The target is the bacterial iron dicitrate transport protein FecA.

Target sequence: MARGETRHQGIETSVNYALEGLNPALAGYDVYATYAFVDATIREDGPNKGNRVPFSSKHKGTMGVSYTEGPWKLNLDSSFQSDQFADNANTAAQSADGSTGKIPGYMLFSTRANYDFGPQLSDLNVAVGMKNIFNRQYYTRSFDDNNRGKYVGEPRTVYVQTSVAF

Starting minibinder: PRIDIEQRQDLNQRDPDDPDRPGYVLNVTIHKDGKVYNYSADRNDPDSLARLRDELREVLADYPDVDFELDPETGFIFLALTRQ

In silico complex, binder last:
């Protein structure tokens, strides 16, 4: 299917703030957030003019808090995105194979703790974390190897991460 | 630094009710000479682990002081700086 003329408008913003600036007792706490708004519409004349471009979420963002003390850094954050459509007609009901209809938005929470061993150990950092703490079932888009179905988002995942620099 | 190596291992077990869903993902990110190299493997797929091992040997060939071993049973990568 040919993609016609489209229009994209949007705003992106981010905030980082050390909470010590509000209250010295909050030293080590930082809050952060990002937000993106994208209004993508079909401009080509025809029955779909004015509809949302498929696979384009209108709202996306992250937000979180971190705490740093000595070699420790702890994070709790969230990411979200709004619903999107799988088809140019912006069909309301999602088909079983995901080729048409609305793909629901989602909000996921994650946490992480890491320890920085410092330059004596080549900046070794070890972290343990958990993605999708509440084990929400979600779909990132609607397409698979057979051009049908939905990409299932990852379930609750516990991970270990290490990094070094030489 | 000349090279920055980051390794991430997902510790989830493969879901017995959905054998096609990956239960363990090993991701390695290497920052080398201003470029970023990303690799992934499934610990339940010996061919993917062998491929990852071979790719890591190739990308780290220029850094003989960085030694590594990939445990084929678990997929854990152990990194060591070889001194002198």

Every structure and outcome here is a computational prediction, and none comes from an experiment.

Q: Is mutating the binder's asparagine 12 to lysine beneficial, detrimental or neutral?

A: Beneficial, by prediction, and this mutant becomes the parent sequence. At the end of the binder's first strand, Asn12 hydrogen-bonds to the backbone of target Arg156 and Val158. Lys12 trades those bonds for a salt bridge with target Glu154, while binder Gln13 gains hydrogen bonds to target Arg156. Either new interaction may account for the gain.

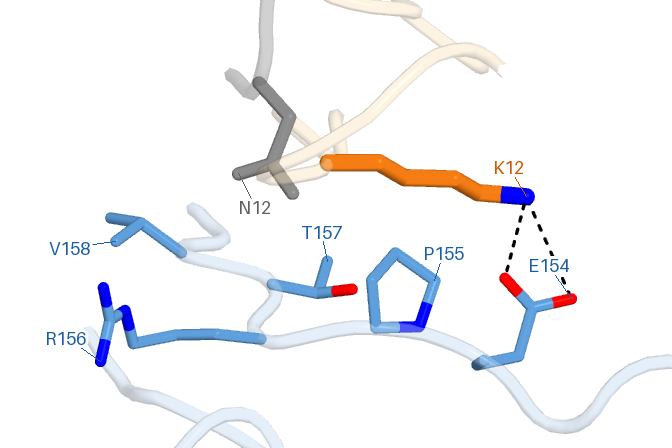
Asparagine 12 to lysine, with the old side chain gray, the new one orange and target residues Glu154 through Val158 blue. Only one of the repeated predictions is pictured each time, with dashes for its possible hydrogen bonds; the text goes by what most predictions agree on, which may be fewer bonds.

Q: What does glutamate 73 to arginine do to the interaction with the target?

A: It is predicted to loosen it, so the parent stays. Glu73 sits in a binder loop with no consistent target contact, and the mutant cannot be placed reliably on the target. The contacts offer no explanation.

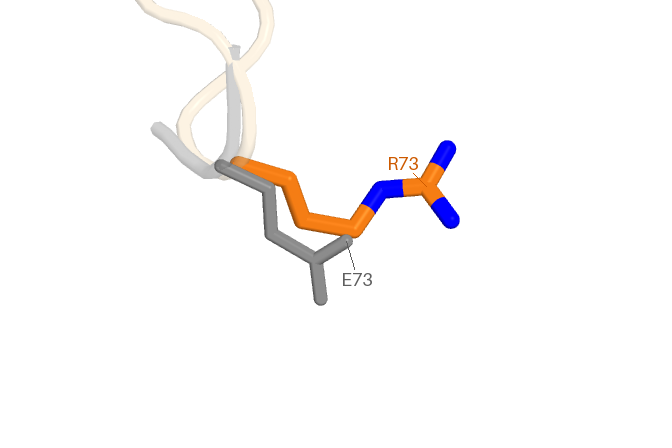
Glutamate 73 to arginine, overlaid on the parent's pose, with no target residue near enough to draw.

Q: Does aspartate 4 to arginine leave binding intact?

A: Yes, and predicted binding improves greatly, making this the new parent. In the binder's first strand, Asp4 only grazes target Val164 and Ala165. Arg4 rests against Ala165 and hydrogen-bonds to target Ser163, and binder Arg21 gains a hydrogen bond to the backbone of target Val152. A larger side chain without negative charge probably suits this spot better.

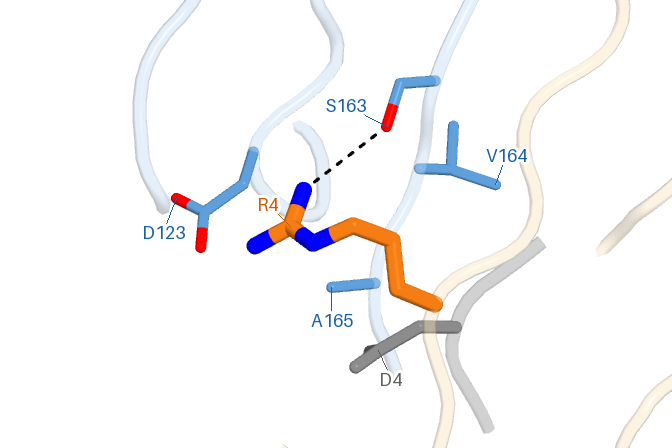
Aspartate 4 to arginine, beside target Asp123, Ser163, Val164 and Ala165.

Q: With isoleucine 3 to leucine, leucine 11 to methionine, glutamine 13 to glutamate and aspartate 15 to asparagine, is the mutant a stronger or weaker binder than the parent?

A: A stronger one, as modelled, and all four mutations carry forward. Binder positions 3 and 11 keep their backbone bonds to target Phe166 and Val158. In the following loop, Glu13 forms a salt bridge with target Arg156 where glutamine offers a hydrogen bond, and Asn15 gains a hydrogen bond to target Gln137. Binder Arg21 also pairs with target Glu154. These polar contacts plausibly help, but no single mutation can take the credit.

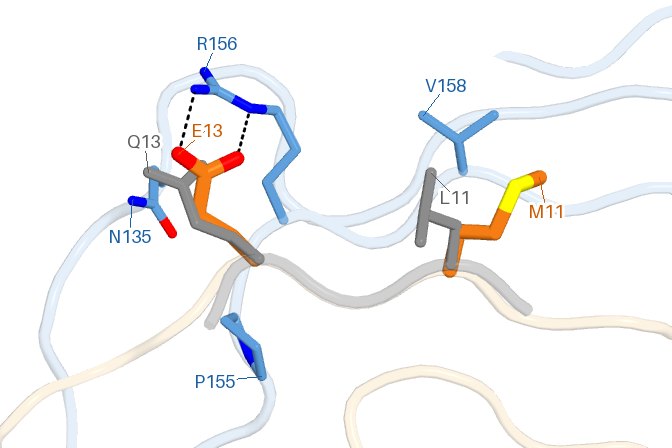
Glutamine 13 to glutamate and leucine 11 to methionine, with target Asn135, Pro155, Arg156 and Val158.

Q: Which label fits leucine 81 to methionine: beneficial, detrimental or neutral?

A: Neutral in the prediction, so Leu81 stays. From the binder's fifth strand, both side chains lean on target Phe166, whose ring seems content with either hydrophobic partner.

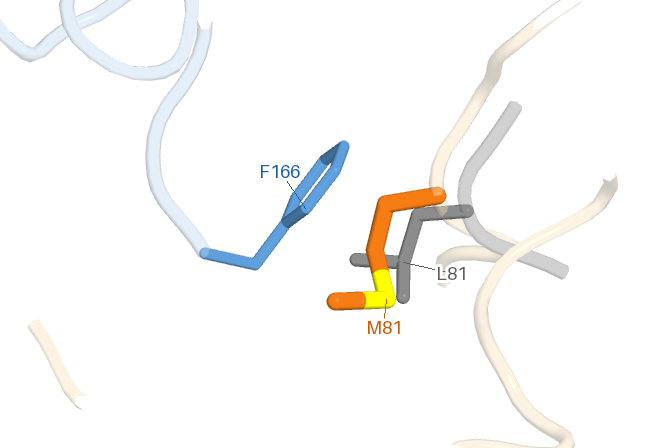
Leucine 81 to methionine, next to target Phe166.

Q: How does leucine 3 to valine affect the interaction?

A: The modelled interaction holds, and the parent is unchanged. Val3 keeps the backbone hydrogen bond to target Phe166 and adds some packing against it, to no clear benefit.

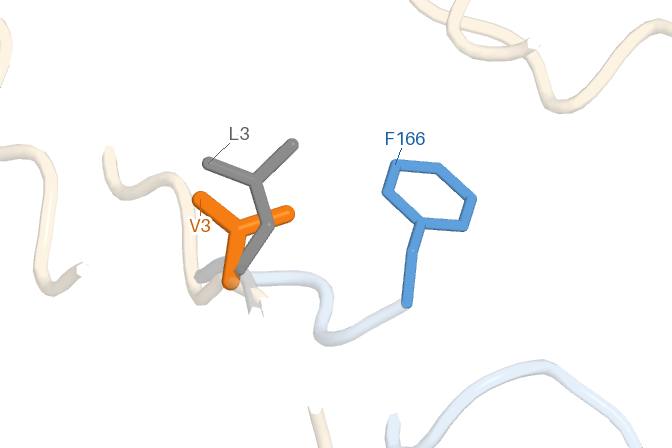
Leucine 3 to valine, with target Phe166.

Q: Does binding survive glutamine 7 to serine?

A: Yes, predicted binding is essentially untouched, and Gln7 is retained. This first-strand position bonds to target Thr162 backbone to backbone, which the shorter serine can do equally well.

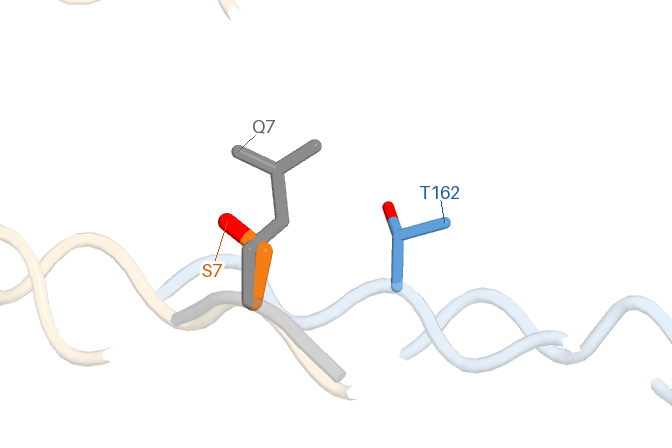
Glutamine 7 to serine, alongside target Thr162.

Q: Does arginine 4 to phenylalanine make a stronger binder or a weaker one?

A: Neither; it is expected to bind equivalently, so Arg4 remains. Phe4 loses the hydrogen bond to target Ser163 but lies against both that residue and Ala165, while binder Glu6 gains a hydrogen bond to target Gln161. Positive charge therefore seems unnecessary here, and the earlier gain may reflect added bulk or the removal of aspartate.

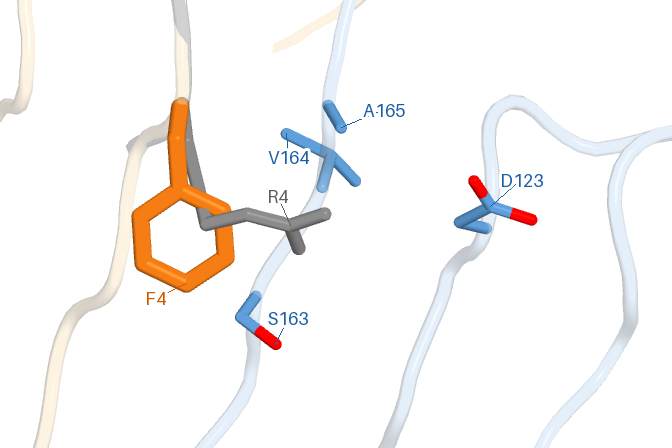
Arginine 4 to phenylalanine, near target Asp123, Ser163, Val164 and Ala165.

Q: Is arginine 8 to histidine beneficial, detrimental or neutral?

A: Detrimental, by prediction, and it is dropped. Both residues touch target Tyr159 and Gln161 from the first strand, and histidine even removes a positive charge near target Lys131. The contacts do not explain the loss, though arginine's longer side chain may cover this surface better.

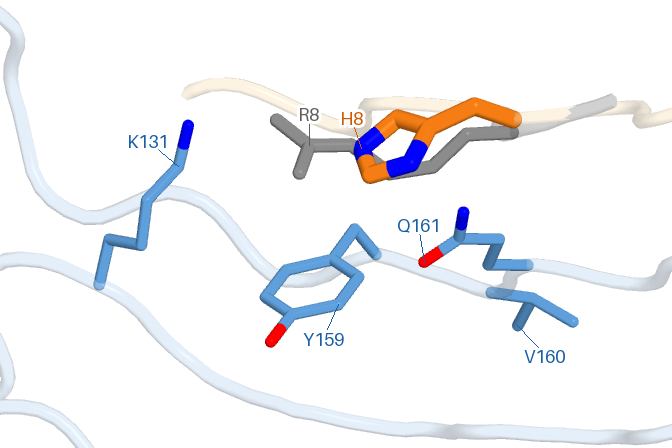
Arginine 8 to histidine, with target Lys131, Tyr159, Val160 and Gln161.

Q: What do arginine 4 to glutamate, isoleucine 5 to leucine, glutamate 13 to glutamine and leucine 81 to phenylalanine together do to the interaction?

A: They loosen the predicted interaction, and the parent stands. Binder position 4 loses its hydrogen bond to target Ser163, position 13 swaps its salt bridge with target Arg156 for a hydrogen bond, and Asn15 lets go of target Gln137. Positions 5 and 81 keep their contacts. The charge changes are plausible causes, but neither is tested alone.

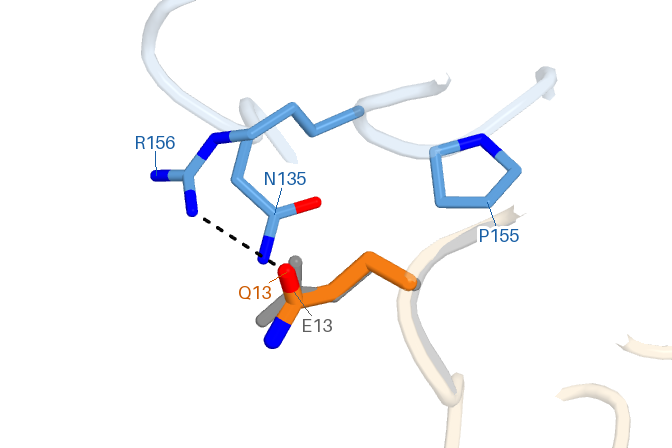
Glutamate 13 to glutamine, beside target Asn135, Pro155 and Arg156.

Q: Do arginine 2 to histidine, isoleucine 5 to valine, glutamate 6 to tyrosine and lysine 12 to leucine leave binding intact?

A: Yes, computed binding is about the same, and the parent is kept. His2 loses a backbone bond to target Phe166, while Val5 and Tyr6 preserve their positions' contacts. Leu12 gives up the salt bridge with target Glu154 but meets target Pro155, and binder Arg4 switches from target Ser163 to a salt bridge with Asp123. Losses and gains may cancel, and Lys12 appears replaceable in this combination.

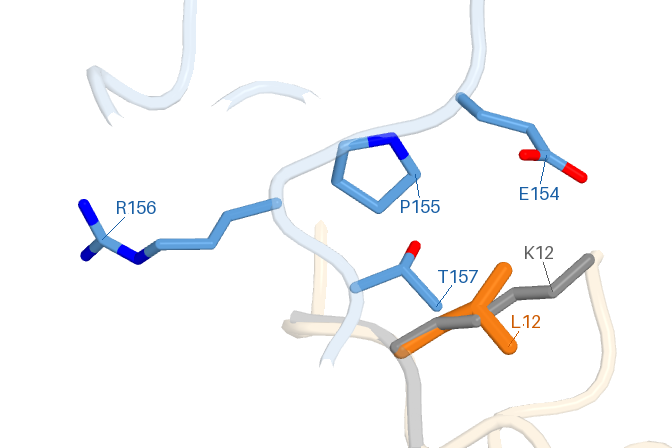
Lysine 12 to leucine, with target Glu154 through Thr157.

Q: Is the leucine 79 to valine mutant a stronger or weaker binder than the parent?

A: Neither, according to the prediction, so Leu79 stays. This fifth-strand position exchanges a glancing touch on target Val164 for contact with target Phe166, apparently an even trade between hydrophobic neighbours.

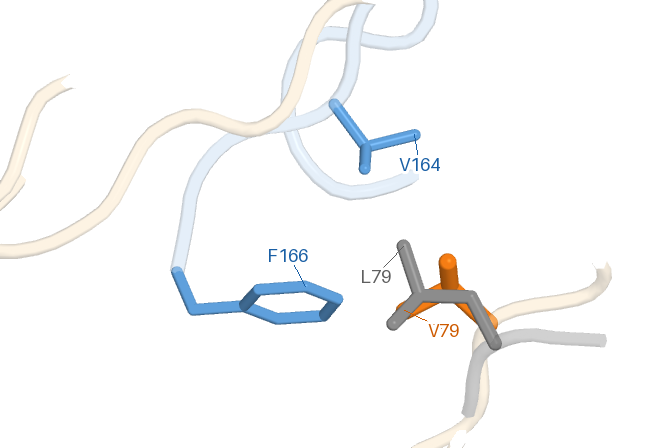
Leucine 79 to valine, near target Val164 and Phe166.

Q: On its own, is leucine 81 to phenylalanine beneficial, detrimental or neutral?

A: Neutral, as computed, and it is not adopted. The ring reaches target Val164 as well as Phe166, and binder Arg83 also meets Phe166, without a clear gain. This suggests that the earlier combination containing Phe81 suffers from its other mutations.

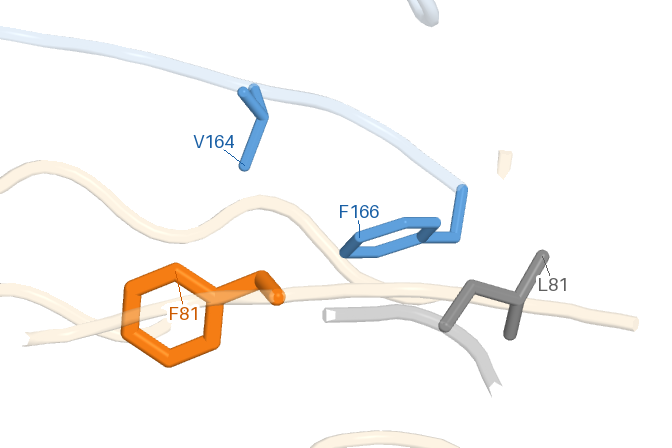
Leucine 81 to phenylalanine, with the parent overlaid on the mutant's pose beside target Val164 and Phe166.

Q: What happens to the interaction with leucine 3 to methionine, arginine 4 to histidine, glutamate 6 to glutamine and aspartate 10 to glycine?

A: It is predicted to loosen, so none carries forward. Met3 adds contact with target Phe166 and Gln6 hydrogen-bonds to target Gln161, but His4 lacks the bond to target Ser163 and Gly10 only brushes target Thr157. Flexible glycine may also destabilize the strand, though the effects cannot be separated.

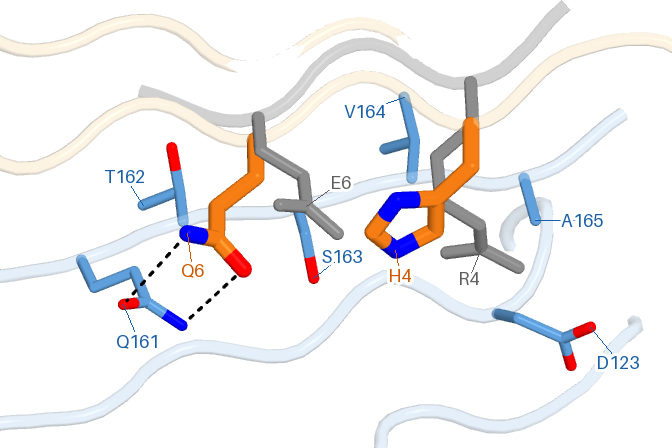
Arginine 4 to histidine and glutamate 6 to glutamine, with target Asp123 and Gln161 through Ala165.

Q: Does aspartate 17 to arginine preserve binding?

A: Yes, predicted binding hardly moves, and Asp17 stays. This binder loop position shifts its hydrogen bond from target Gln137 to Tyr139, so one polar contact seems to stand in for another.

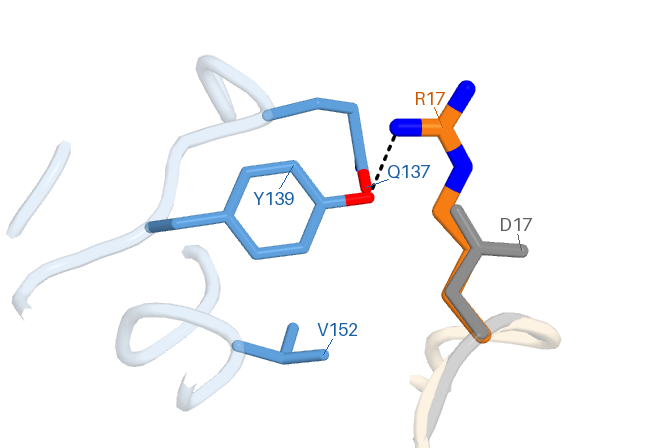
Aspartate 17 to arginine, with target Gln137, Tyr139 and Val152.

The best design carries Leu3, Arg4, Met11, Lys12, Glu13 and Asn15, and is predicted to bind far better than the starting sequence.

Final sequence: PRLRIEQRQDMKERNPDDPDRPGYVLNVTIHKDGKVYNYSADRNDPDSLARLRDELREVLADYPDVDFELDPETGFIFLALTRQ

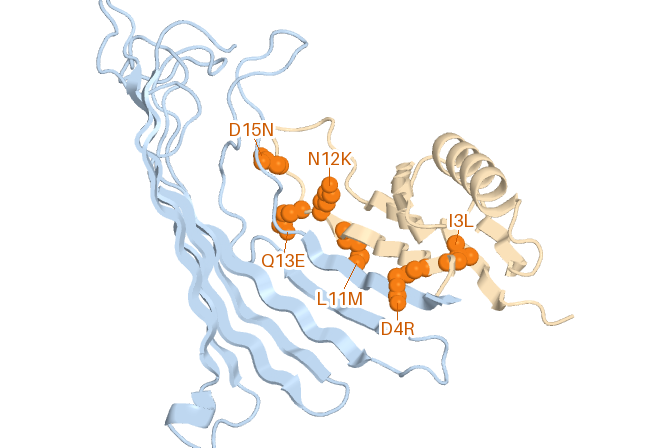
The final complex, with the target pale blue, the binder pale orange and side chains that differ from the start as orange spheres.

The predictions favor a binder whose first strand pairs with the target's Val158 to Phe166 strand, using backbone hydrogen bonds from binder positions 2, 3, 5, 7, 9 and 11. Side chains have some freedom there, as positions 3 and 7 show. Between them, position 4 does best with a large residue, arginine or phenylalanine, over target Ser163 and Ala165, and position 8 prefers arginine to histidine against target Tyr159 and Gln161.

Where the strand runs into its loop, the favored design uses complementary charges and polar groups: binder Lys12 and Arg21 meet target Glu154, binder Glu13 meets target Arg156, and binder Asn15 meets target Gln137. Against target Phe166, a hydrophobic residue at binder position 81 serves, with no reward for extra bulk. The predictions argue against aspartate at 4, histidine at 8 and arginine at 73. Less certainly, because they appear only in combinations, glutamate at 4, glycine at 10 and a return to glutamine at 13 also look worth avoiding.